The surface our binder covers is a patch of strands and adjoining loops, where aromatic side chains lie among charged ones. It belongs to glucose-inhibited division protein B from Halomonas, and our sequence may be just one domain of that protein. Every structure and binding outcome here is computed, and none is measured.

Here is the target: MVVLALLALTACSDREEKVRQATLAVLVNQAEQLDGSRVATQGVVRHFEDPLHYWIEDEDLNRVEIFPHERIAPHLGETVRVVGVFEYSSAEGRRVTLESVEPIKTP

And here is the starting design, a minibinder of 84 residues: DFRFESARDEELFRQLVEKYGSLLALFESDPFRSLSEGVAAKRGLGDKAPEDLSEEQLDQILRVAYMKHRETYGEREILAILAQ

A model of the two together, with the target as the first chain:
């Protein structure tokens, strides 16, 4: 009865591709629950130089760092939609490692 | 009144104030300026120049800004700033 084993393997792989839609406020308020999840979120790209950080933020100053820096830096000052793996710890804070980034046009 | 719940945060905040020399200098520092300005604005103090804020106002703004900084960038970033 080999057929049942093949179906189980197929079902297990689908869970790794889901992207959770989350605002920055949700990522800030539910960081522990969302740690390790693939997320889609948006915000305005900001930075400071020393030490160098890039993040996205909303109007309430909910912030999530964005890595790698070379992929987000061209978007400084823009509103972007990002997709990537969200991680949180007390030592490292809140961050997304990018899978994709795209500018969001505003009229 | 904002108060830290952690003695660790109280100690790190004190070290930051000592490193920069004053609450005003910490407010205007590169790592904290934008958060401090945002917190001041939410408290209705955005129209005042930072040098016109009282020590109590600066302290309250900066404790909130510190917590936002630590929660975003982690304790390791606070320690890196202190090591500079």

From the binder's third helix, S34 and L35 meet the target's R63, and K42 pairs with its D60. From the fourth, E71 and T72 hydrogen-bond to the target's R94, while Y73 rests against F48, H53, W55 and E65. From the fifth, E75 and R76 bond through their backbone to the target's S90–A91 loop, and E77 reaches its H53. Each step makes substitutions in the binder and is compared with the running best.

We check Q84L in silico, and it looks like a wash. The glutamine at the binder's tip only grazes the target's D50 and P51, and leucine does the same. So marginal a contact probably gains little from a greasier side chain, and we keep the starting design.

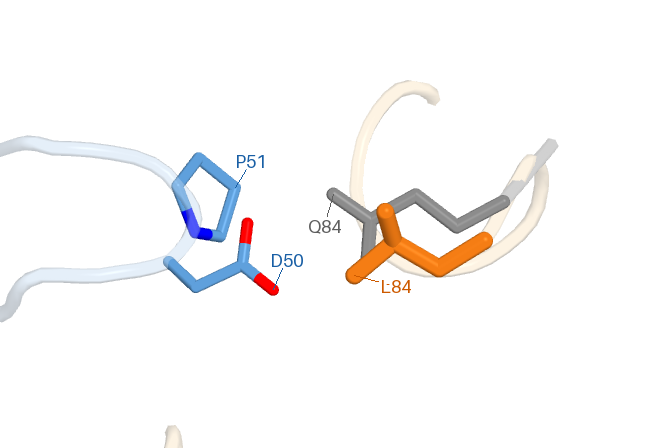
Q84L beside the target's D50 and P51, with the old side chain gray, the new one orange and target residues blue. Each close-up shows one of several predicted models, with close polar atoms joined by dashes; the text goes by what most predictions agree on, which may be fewer bonds.

The prediction for G74H is strongly affinity-reducing. The binder's G74 sits in the turn between its fourth and fifth helices, brushing the target from S90 to G93. With histidine there, the binder can no longer be placed reliably. Glycine takes little room and allows unusual backbone angles, and this turn may need either property.

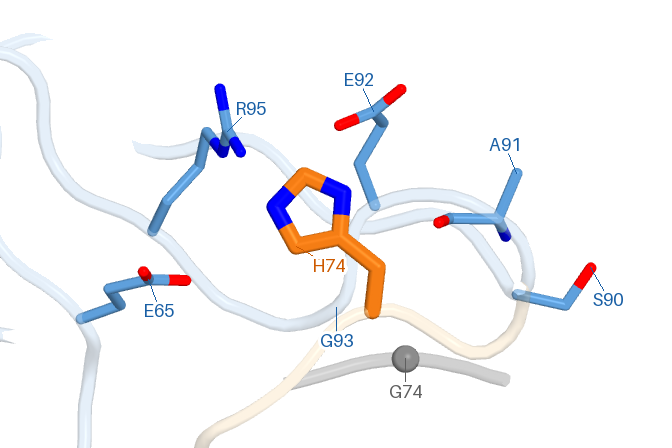
G74H with the target's E65, S90 through G93, and R95.

Following L35D+G74H, predicted binding is greatly reduced. The binder loses the leucine that leans against the target's R63, and again its position is uncertain. Since G74H alone already does this much harm, we learn little about the aspartate.

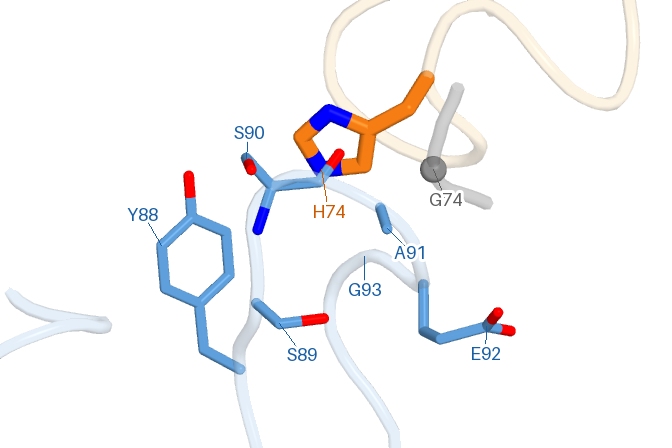
G74H, from the L35D+G74H pair, with the target's Y88 through G93.

On the computer, L35V looks like a downgrade, and no dependable complex emerges. Valine is still hydrophobic, but it is shorter and branches close to the backbone. It may fail to reach the target's R63 as leucine does, or it may sit less comfortably in the helix.

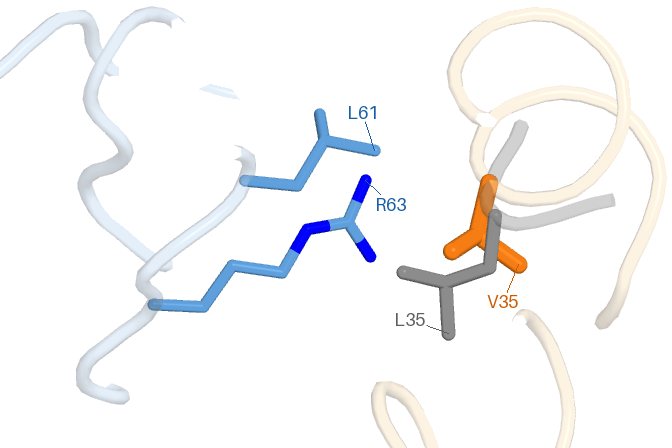
L35V near the target's L61 and R63.

L35F+R76G comes out as sharply affinity-reducing in the prediction, with no trustworthy binding arrangement. A ring replaces the leucine beside the target's R63, while glycine removes a salt bridge to its E92 and could loosen the fifth helix. Either might be responsible, and this step cannot separate them.

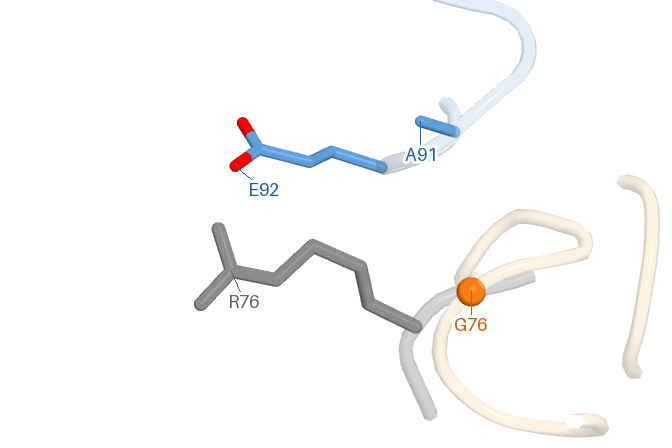
R76G, from the L35F+R76G pair, with the target's A91 and E92.

After E77L, modelled binding is weaker. The binder's glutamate lies against the target's P51 and H53 and hydrogen-bonds to the histidine. Leucine cannot make that bond, and the docking becomes uncertain, which suggests that hydrophobic contact alone is not enough here.

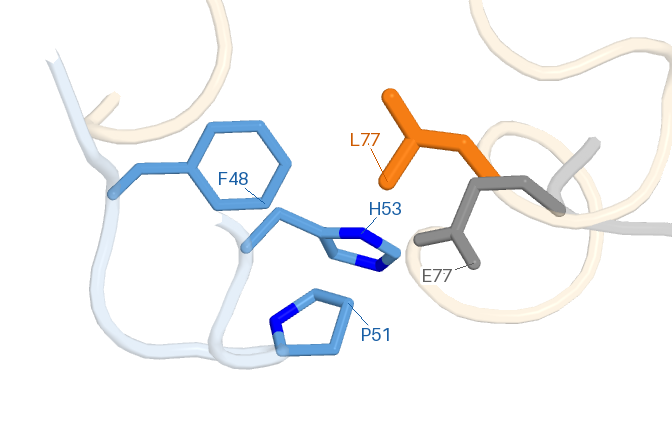
E77L with the target's F48, P51 and H53.

We run E77K, and it looks like an upgrade in silico. Lysine keeps the contact with the target's P51 and H53 and trades the hydrogen bond for a salt bridge to its E65. The likely benefit is that a positive charge now sits near that acid, where there was a negative one. E77K joins the running best.

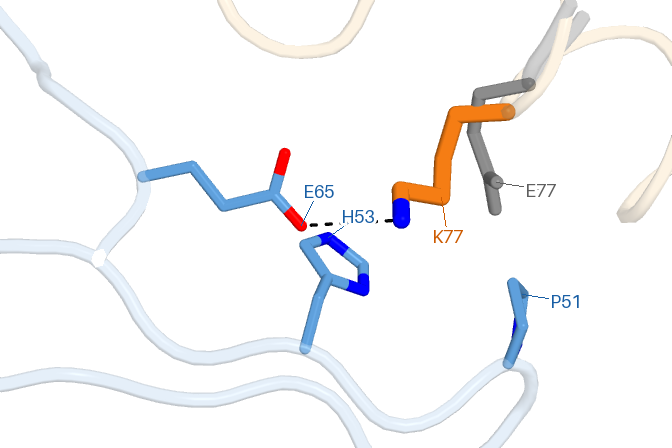
E77K with the target's P51, H53 and E65.

P31D is predicted to reduce affinity. Proline, in a binder loop, rests on the target's F48, whereas aspartate finds no lasting partner. The interface shifts too. The binder's K68 picks up the target's D60 and L61, and its Y73 bonds to H53, but Y73 lets go of W55 and R63, and K77 leaves P51. Those losses may outweigh the gains.

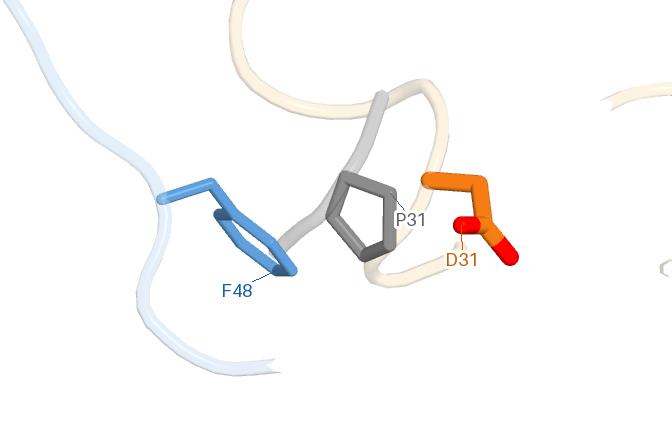
P31D beside the target's F48.

With P31D+K42A, predicted binding is enhanced. This time the aspartate stays against the target's F48, while alanine gives up the salt bridge to its D60. Comparison with the previous step points to K42A as the helpful change, at least alongside D31, though the contacts do not explain why losing a salt bridge helps. Both substitutions carry forward.

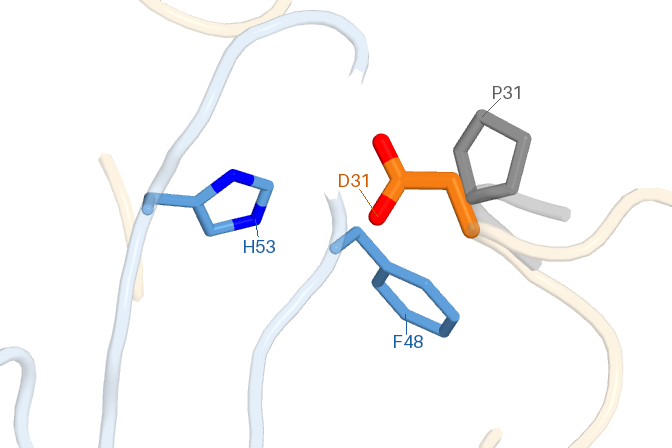
P31D, from the P31D+K42A pair, with the target's F48 and H53.

Checked computationally, Y73F looks like an improvement. The binder's ring remains against the target's H53, W55 and E65, but without a hydroxyl it loses the hydrogen bond to R63. Perhaps that bond never repays the cost of taking the hydroxyl out of water. F73 enters the running best.

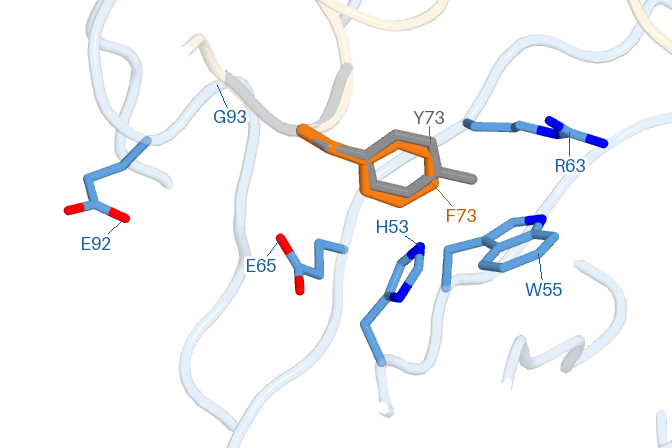
Y73F among the target's H53, W55, R63, E65, E92 and G93.

The computed verdict on D30E is affinity-neutral. The binder's aspartate touches the target's F48, the longer glutamate only skims it, and the binder's L35 slips off R63. Neither contact appears decisive, and D30 stays.

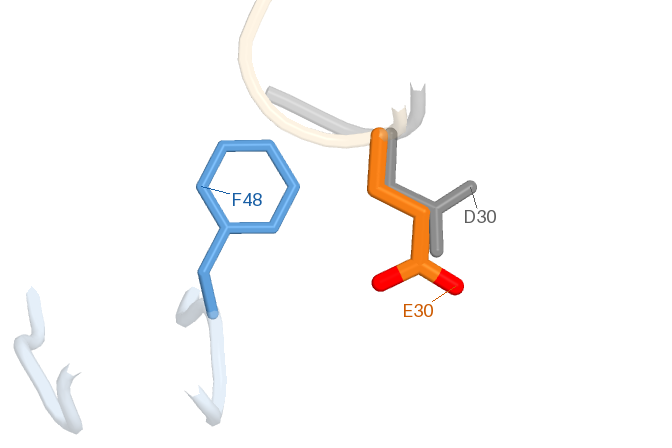
D30E next to the target's F48.

Following E71D+I81K, predicted binding is about the same. The shorter acid keeps the backbone hydrogen bond to the target's R94. Lysine turns a faint touch on its P51 into a hydrogen bond with the D50 backbone, while the binder's D30 leaves F48. These changes may be minor or may cancel, and we keep neither substitution.

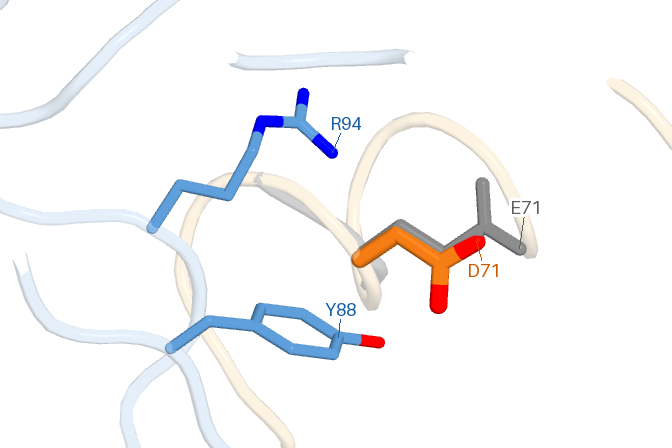
E71D, from the E71D+I81K pair, with the target's Y88 and R94.

In silico, D31R+S34D looks like an upgrade. The binder's D31 has only a glancing hold by now, but arginine lies along the target's F48 and hydrogen-bonds to H53 and the D50 backbone. At binder position 34, a hydrogen bond to the target's R63 becomes a salt bridge. The binder's D30 and L35 lose their contacts with F48 and R63. Both new charges plausibly suit their surroundings, though this step cannot divide the credit, and both carry forward.

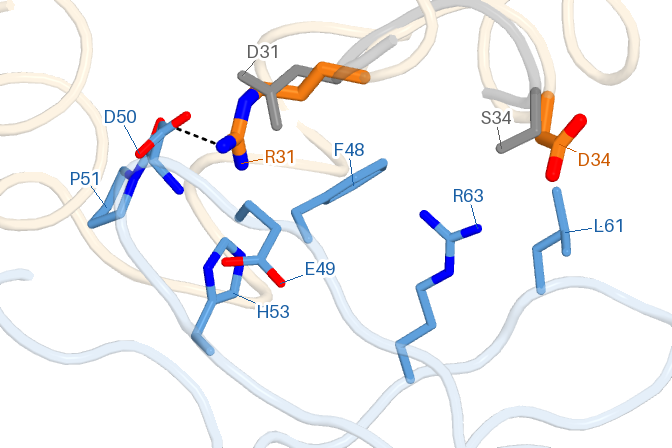
D31R+S34D with the target's F48 through P51, H53, L61 and R63.

F73V is predicted to be affinity-neutral. Valine still touches the target's E65 but no longer reaches H53 or W55. Meanwhile the binder's L35 regains R63, and its R31 loses the bond to H53. The ring is apparently dispensable, perhaps because the interface readjusts, but the running best keeps F73.

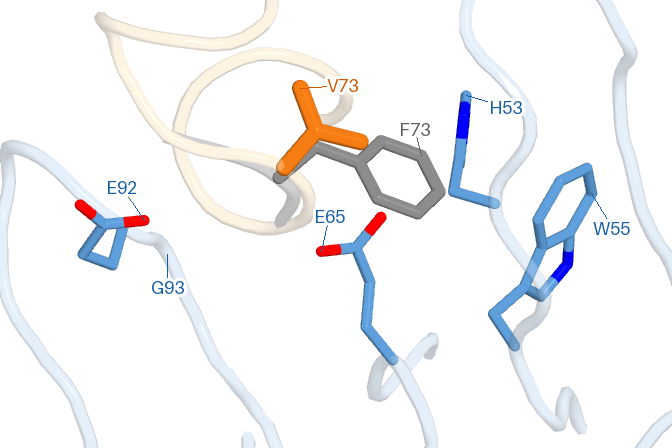
F73V with the target's H53, W55, E65, E92 and G93.

After R31A, computed binding is reduced. Alanine still touches the target's F48, but the hydrogen bonds to D50 and H53 disappear, and renewed contacts from the binder's D30 and L35 do not compensate. Here arginine is tested on its own, and its long polar reach seems to matter.

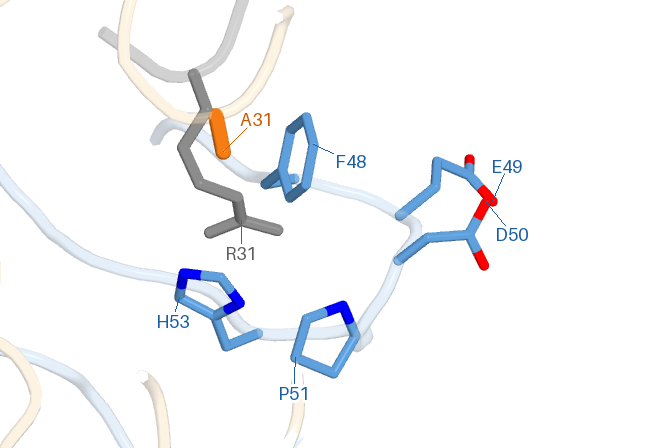
R31A with the target's F48 through P51 and H53.

We model F73H+Q84K, and it looks like a downgrade. Histidine keeps the ring's contacts and adds a hydrogen bond to the target's E65. Lysine stays against the target's D50, adding a salt bridge and a bond to its backbone. The contacts therefore do not explain the loss. Burying a polar ring may be costly, but we cannot blame either substitution alone.

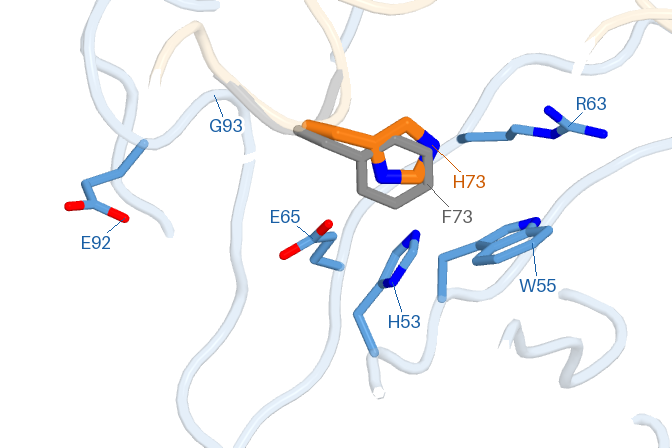
F73H, from the F73H+Q84K pair, with the target's H53, W55, R63, E65, E92 and G93.

The prediction marks R31P as affinity-reducing. Restoring the original proline preserves contact with the target's F48 and brings the binder's D30 and L35 back into play, but it forfeits the bonds to D50 and H53. This mirrors alanine and strengthens the case for arginine's polar end.

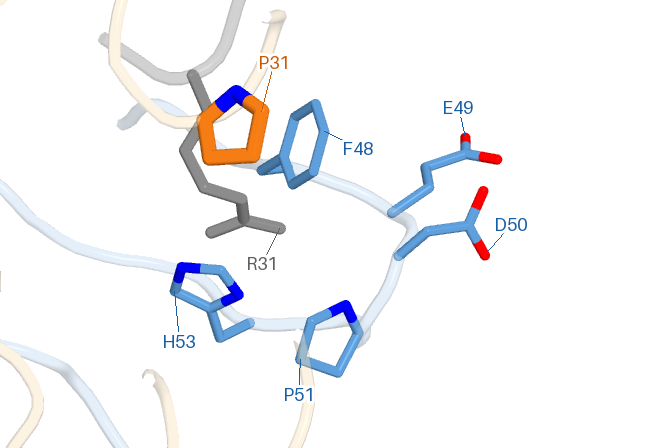
R31P with the target's F48 through P51 and H53.

Following E75M+R76M, modelled binding is essentially unaltered. The backbone hydrogen bonds to the target's S90 and A91 survive, while M76 settles against A91 without arginine's salt bridge to E92. This stretch seems to hold mainly through its backbone, and neither methionine is kept.

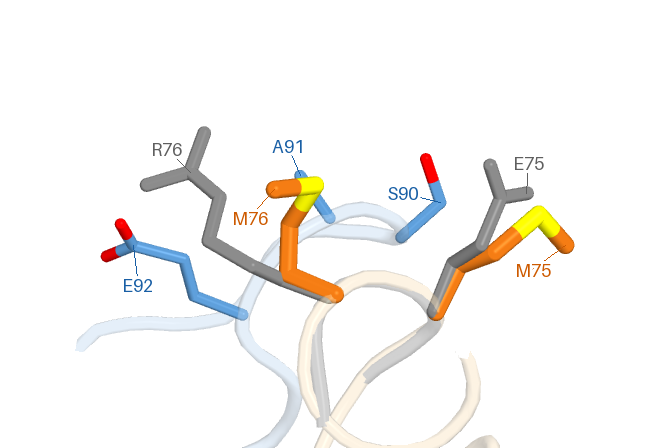
E75M+R76M with the target's S90, A91 and E92.

The best design overall carries P31R, S34D, K42A, Y73F and E77K. It is predicted to bind far better than the start, with a confidently modelled interface.

Its sequence is: DFRFESARDEELFRQLVEKYGSLLALFESDRFRDLSEGVAAARGLGDKAPEDLSEEQLDQILRVAYMKHRETFGERKILAILAQ

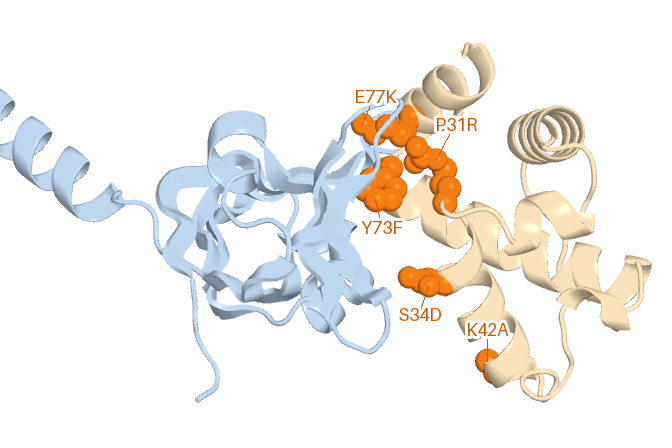
The whole final complex, with the target pale blue, the binder pale orange and the side chains that differ from the start as orange spheres.

So what does this target want? The predictions favor arginine at binder position 31, spanning the target's F48, D50 and H53, and lysine at 77, reaching its E65. They accept aspartate at 34 opposite the target's R63, though its separate contribution is untested. At 73 they favor a nonpolar side chain, with phenylalanine ahead of tyrosine and valine about as good as phenylalanine. They also favor alanine at 42, at least in the setting tried.

The binder's stretch from 71 to 76 holds the target's S90, A91 and R94 largely through backbone hydrogen bonds, and the side chains at 71, 75 and 76 tolerate some change. The predictions favor keeping glycine at 74 in that turn, and leucine at 35, which ends up against the target's L61. They argue against histidine at 74, valine at 35, leucine at 77 and trading arginine at 31 for a short side chain, and they give no reason to assume that an extra hydrogen bond or salt bridge will help.